User: The target is a DUF2147 domain-containing protein from Bacteroidota.

Target sequence: MKRYLILLLVVFASTATRAQNHADKIIGVWLNEEKTTKIEIFKNGSSYSGKVIWLAQLNDVNGNPRLDKNNPDPDKRNQKILGLTIITGLKYSKNKWSGGSIYGPNRGQYANCSLILKSSGELQITVTKGVFSETKIWTKI

Starting nanobody, numbered sequentially along the chain: QVQLVESGGALVQPGGSLRLSCAASGFTFGSYDFRWYRQAPGKEREWVAGMSQWIGSTSYEDSVKGRFTISRDDARNTVYLQMNSLKPEDTAVYYCNVSRGRDYWGQGTQVTVSS

The predicted pose of the binder on its target:
Amino acid sequence: MKRYLILLLVVFASTATRAQNHADKIIGVWLNEEKTTKIEIFKNGSSYSGKVIWLAQLNDVNGNPRLDKNNPDPDKRNQKILGLTIITGLKYSKNKWSGGSIYGPNRGQYANCSLILKSSGELQITVTKGVFSETKIWTKI
Amino acid sequence: QVQLVESGGALVQPGGSLRLSCAASGFTFGSYDFRWYRQAPGKEREWVAGMSQWIGSTSYEDSVKGRFTISRDDARNTVYLQMNSLKPEDTAVYYCNVSRGRDYWGQGTQVTVSS
């Protein structure tokens, strides 16, 4: 009885550690295909989030830092795009990070997102909203 | 079906200008990100410029910064590459590219910069 229980606990611990190690492989800095934006993916509690840490165009046409001026919440329209958390709520299961929300400051719109880490080391981002679906590739920096 | 058609390539002298067009069809244009690439004879295809609709930003390869400008006309479903101060090293076939589940490419348009 006790010997079998110990073996079960070791098997569970090994399986959980392996799944957590793979889930954390998306942590880091990623460059989008357009090379306009670097996103830092980090763990936030039991989920993963993404923050804008670099922009190819930091400033607007007037030389001021670009603001989230089209945000649906008027109280947020003066916040900078640099440093903005635009991905939230991703949860890992079965080799996929799912259930996430992605925010696009250019249009002030939210969409659903999911991630797959390809064997190449590239990150495949799928963005969906209604019938819209776009799949893009991000590269680890 | 997604289709991209590049046009506007020509023979020009050094210092000249060209505007390349990429007409897009078969998808809702305004939400997708676009990229320009080029391939010189005997070389690998290289990234030139990118446009993100999510961030609302553009980016350029270092050797073309200040000379090339990517833009779009949503009403015409067309992406442009304005190329100024052209140099012989800009000679290449230019391609536009969109990713929608997979990469889609046009047929390319030839730009030749020569005396």

Advisor: Every structure and outcome here reflects a model's prediction of the interface, not a laboratory measurement.

User: How does the Gly56Leu mutant compare with its parent, the best design so far, in affinity?

Advisor: It is predicted to fall far short. In the parent, Gly56 in CDR2 hydrogen-bonds through its backbone to target Arg66. With leucine, the model cannot place the binder reliably, perhaps because the loop needs glycine's small size or backbone freedom.

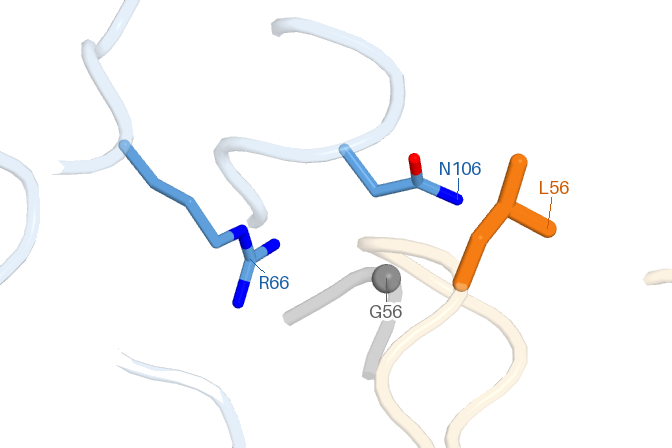
Gly56Leu overlaid on the parent's pose near Arg66 and Asn106, with the old residue gray, the new one orange and target residues blue. Each close-up shows one of several predicted models, with close polar atoms joined by dashes; a bond that most other predictions lack is treated as absent in the text.

User: What is the verdict on Ser52Pro: tighter, looser or the same?

Advisor: Much looser, by prediction. Ser52 in CDR2 rests against target Glu34 and Thr36, whereas the mutant has no dependable binding mode. Proline removes a hydroxyl and restricts the backbone, which may distort the loop.

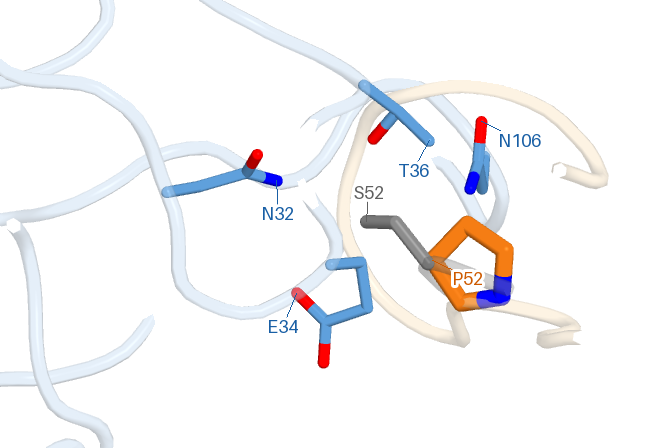
Ser52Pro with target Asn32, Glu34, Thr36 and Asn106.

User: Does Ser52Lys impair, preserve or enhance binding?

Advisor: It severely impairs predicted binding. A positive charge might seem suited to target Glu34, but no convincing complex forms. Lysine is probably too long for the space serine occupies.

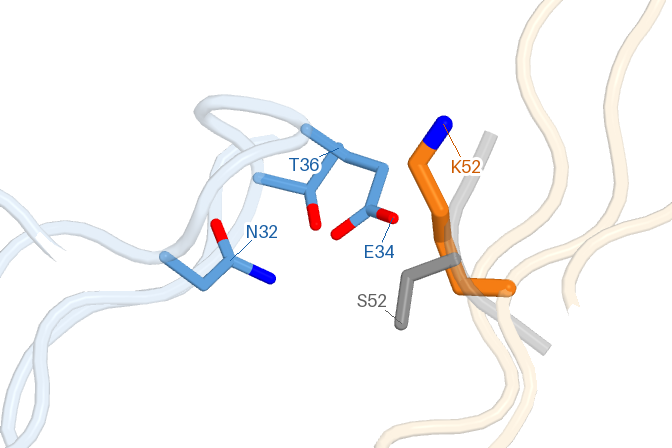
Ser52Lys with target Asn32, Glu34 and Thr36.

User: Does Gly56His gain or lose affinity?

Advisor: It loses a great deal of predicted affinity. Glycine's backbone bond to target Arg66 gives way to an uncertain pose. A polar ring does no better than leucine, suggesting that greasiness is not the problem.

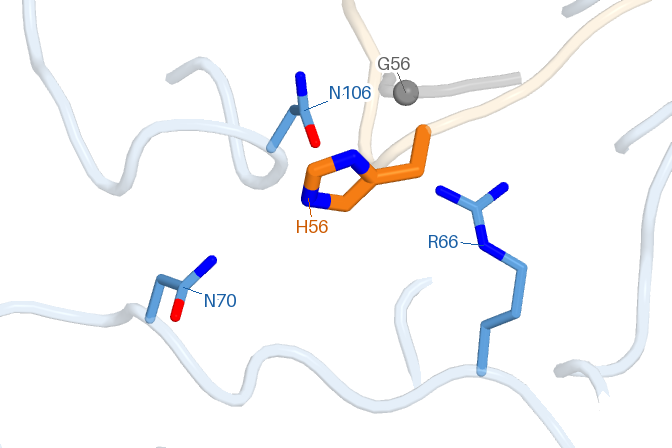
Gly56His overlaid on the parent's pose near target Arg66, Asn70 and Asn106.

User: Does Ser99Val bind more tightly or more loosely than the parent?

Advisor: Far more loosely, the model predicts. Ser99 in CDR3 only grazes target Glu33, Glu134 and Thr135, yet valine leaves the binder without a reliable placement. Such light contacts do not explain the drop, though a branched, nonpolar group may sit poorly among these polar residues.

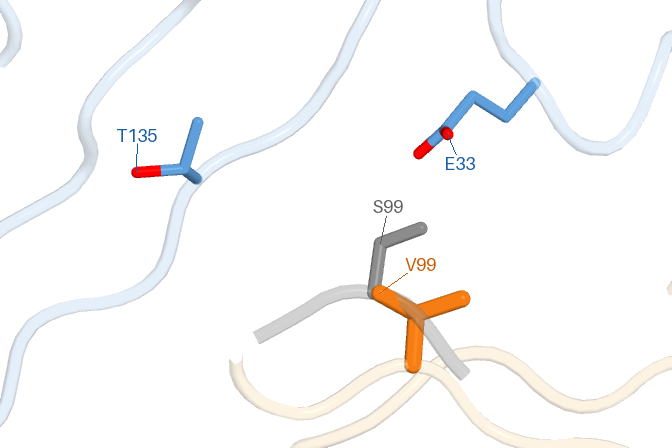
Ser99Val with target Glu33 and Thr135.

User: How does Ser99Arg compare with the parent?

Advisor: It is predicted to outperform it and becomes the new parent. Where serine hardly reaches the target, arginine forms a salt bridge with Glu33 and lies against Thr135, Lys136 and Ile137. Its length and positive tip seem to suit this surface. Elsewhere, binder Trp54 gains contact with target Lys136, and binder Asp74 pairs with target Arg107, although binder Arg72 also approaches that like charge.

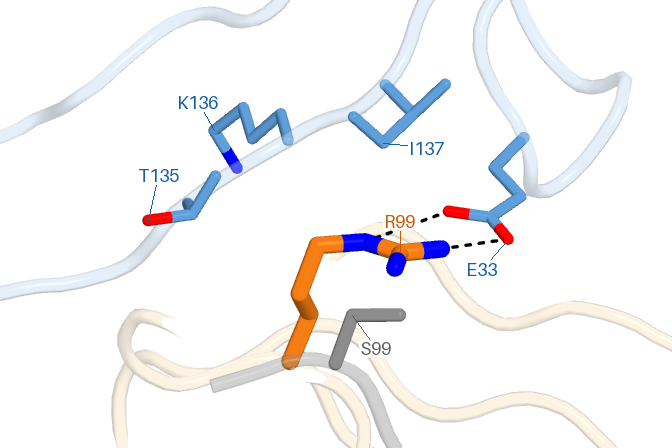
Ser99Arg with target Glu33, Thr135, Lys136 and Ile137.

User: And Ser52Asp: tighter, looser or the same?

Advisor: About the same in the prediction, so the parent keeps serine. Aspartate retains the packing on target Glu34 and Thr36 and adds a hydrogen bond to Thr36, but brings its negative charge close to Glu34. Binder Ser31 and Tyr37 gain hydrogen bonds to target Gln109 and Glu33 respectively, while the Asp74 salt bridge disappears. These effects may cancel, and a short polar residue appears to fit here.

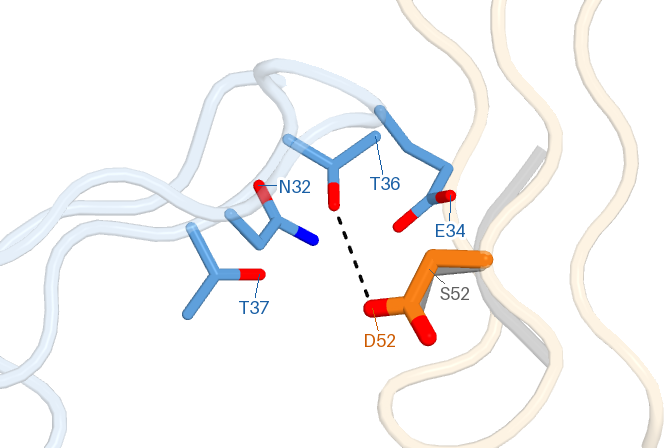
Ser52Asp with target Asn32, Glu34, Thr36 and Thr37.

User: What does Arg35Tyr do to binding?

Advisor: It greatly weakens predicted binding. In the parent, Arg35 in CDR1 forms salt bridges with both target Glu33 and Glu34. Neutral tyrosine cannot replace that charge pairing, which likely explains why the model finds no settled pose.

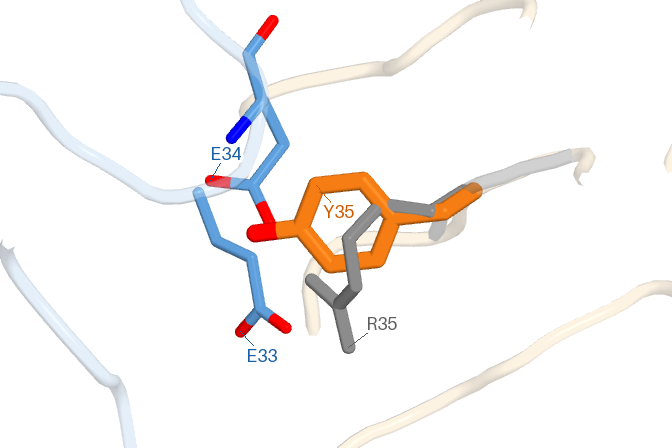
Arg35Tyr overlaid on the parent's pose near target Glu33 and Glu34.

User: Is affinity gained or lost with Gly50Ala?

Advisor: Lost, by a large predicted margin. Gly50 in CDR2 just brushes target Glu34 and Thr36, while alanine presses on Glu34. Binder Arg35 then loses its packing on Glu33 and Glu34 and nears the positive target Lys136, and binder Asp33 loses its backbone hydrogen bond to target Glu134. Despite a new bond from binder Ser57 to target Arg66, one added methyl seems enough to upset the charged network.

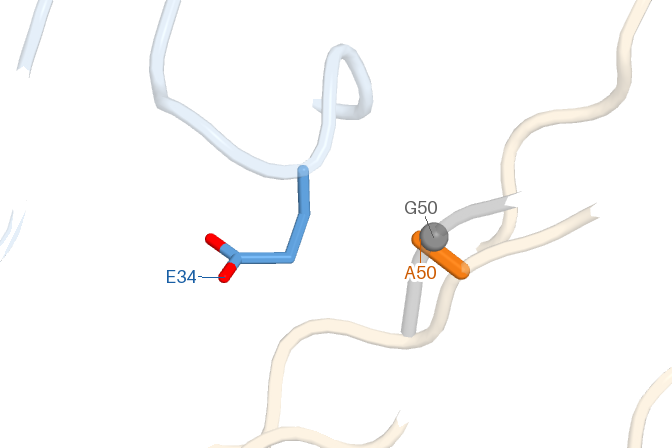
Gly50Ala with target Glu34.

User: Does Arg99His bind more tightly or more loosely?

Advisor: Much more loosely, as modelled. Histidine hydrogen-bonds to target Glu33 and touches Ile137, but gives up arginine's salt bridge and its packing on Thr135 and Lys136. Being shorter and mostly neutral, it probably cannot do the same work.

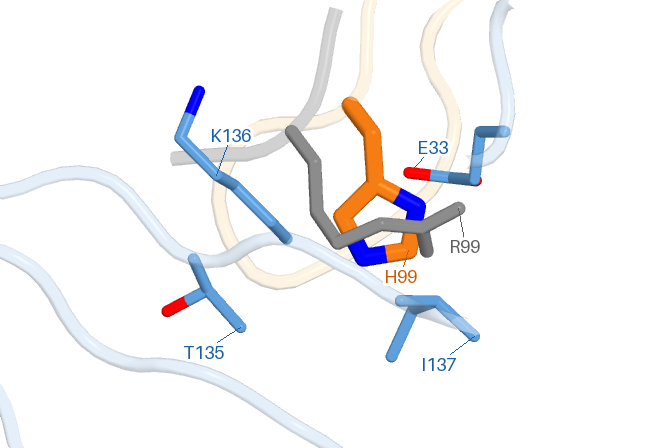
Arg99His with target Glu33, Thr135, Lys136 and Ile137.

User: How does Gly56Arg measure up to the parent?

Advisor: Its predicted affinity falls well below the parent's, and no trustworthy pose remains to preserve the backbone bond to target Arg66. Repulsion from that arginine could contribute, but leucine and histidine fare badly too, pointing to a need for glycine's size or flexibility.

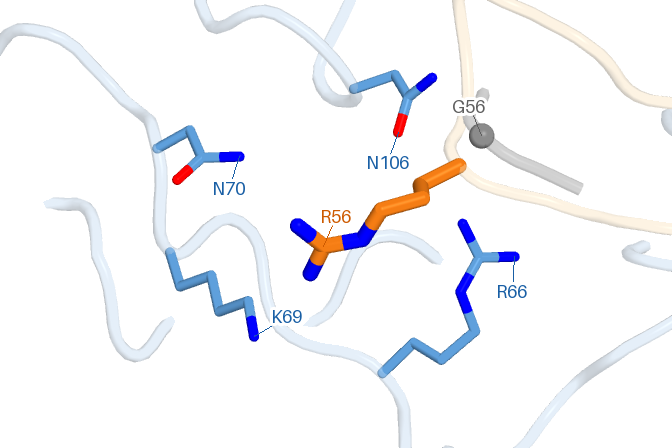
Gly56Arg with target Arg66, Lys69, Asn70 and Asn106.

User: What is the verdict on Ile55Phe?

Advisor: Tighter, by prediction, and it joins Arg99 in the parent. Ile55 in CDR2 packs against target Thr37 and Pro105 and hydrogen-bonds through its backbone to Arg66. Phenylalanine keeps all of this and also reaches Ile39 and Ile86. Filling that hydrophobic patch apparently outweighs losing the hydrogen bond from binder Ser57 to target Gln57 and the salt bridge from binder Asp74 to target Arg107.

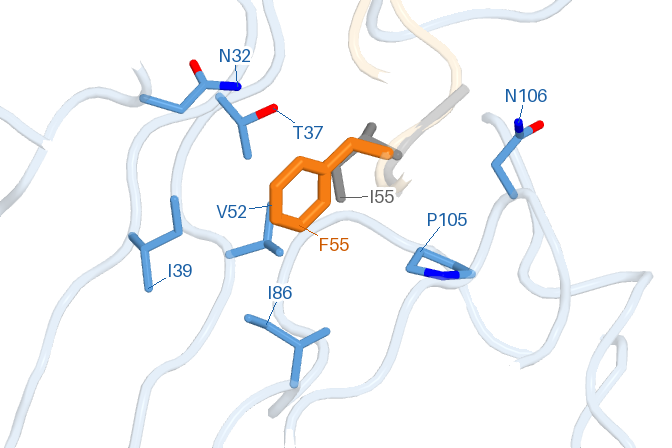
Ile55Phe with target Asn32, Thr37, Ile39, Val52, Ile86, Pro105 and Asn106.

User: Is binding impaired, preserved or enhanced by Gly50Asn?

Advisor: Heavily impaired, according to the model. Glycine sits lightly beside target Glu34 and Thr36, and asparagine yields no credible complex. Together with the alanine result, this suggests there is little room for a side chain, polar or not.

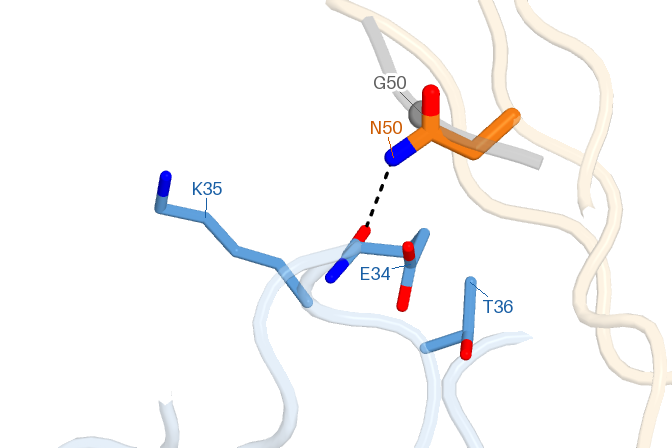
Gly50Asn with target Glu34, Lys35 and Thr36.

User: With Phe55 in place, does Arg99His gain or lose affinity?

Advisor: It again loses much of its predicted affinity. In this parent, Arg99 pairs with target Glu33, packs on Thr135 and Ile137, and makes a backbone-to-backbone hydrogen bond with Thr135. With histidine, the pose itself is now uncertain, so the added CDR2 packing does not appear to make arginine dispensable.

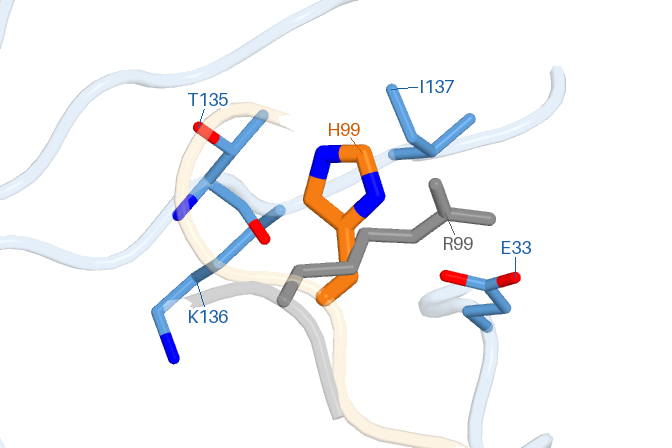
Arg99His overlaid on the parent's pose near target Glu33, Thr135, Lys136 and Ile137.

User: Does Phe34Val bind more tightly or more loosely?

Advisor: More tightly, the model predicts, so the mutation is kept. Binder position 34 in CDR1 makes only glancing contact with target Glu34 as either residue, and binder Thr58 loses a backbone hydrogen bond to target Gln57. The contacts do not explain the gain. An indirect effect on how the loop sits is possible.

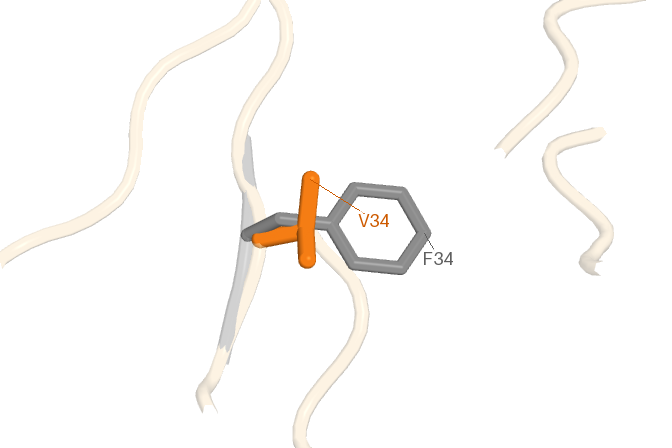
Phe34Val, with no target residue close enough to be drawn.

User: Which design is best overall?

Advisor: The Phe34Val/Ile55Phe/Ser99Arg mutant, which has a confidently modelled interface and is predicted to bind far better than the starting nanobody.

Its sequence is: QVQLVESGGALVQPGGSLRLSCAASGFTFGSYDVRWYRQAPGKEREWVAGMSQWFGSTSYEDSVKGRFTISRDDARNTVYLQMNSLKPEDTAVYYCNVRRGRDYWGQGTQVTVSS

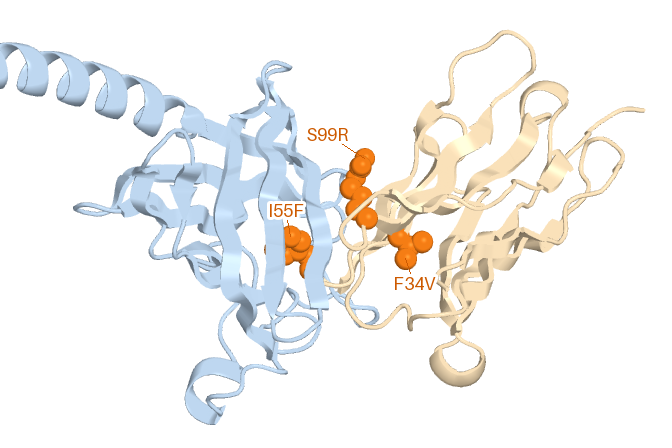
The whole final complex, with the target pale blue, the binder pale orange and the side chains that differ from the start as orange spheres.

User: What does this target want from a binder?

Advisor: The predictions favor positive charge facing its acidic loop: binder Arg35 pairs with target Glu33 and Glu34, and binder Arg99 reaches Glu33 while lying along Thr135 and Ile137. They also favor aromatic packing from CDR2, where Phe55 covers target Ile39, Ile86 and Pro105. Beside it, binder Trp54 contacts target Ile102, Tyr103, Val127 and Phe132, and binder Asp33 forms a salt bridge with target Lys136, though no mutant tests either position.

Around these anchors, the model prefers small binder residues: glycine at 50 and 56, serine or aspartate at 52, and, for unclear reasons, valine over phenylalanine at 34. The changes to avoid are side chains added at 50 or 56, proline or lysine at 52, tyrosine at 35, and valine or histidine at 99.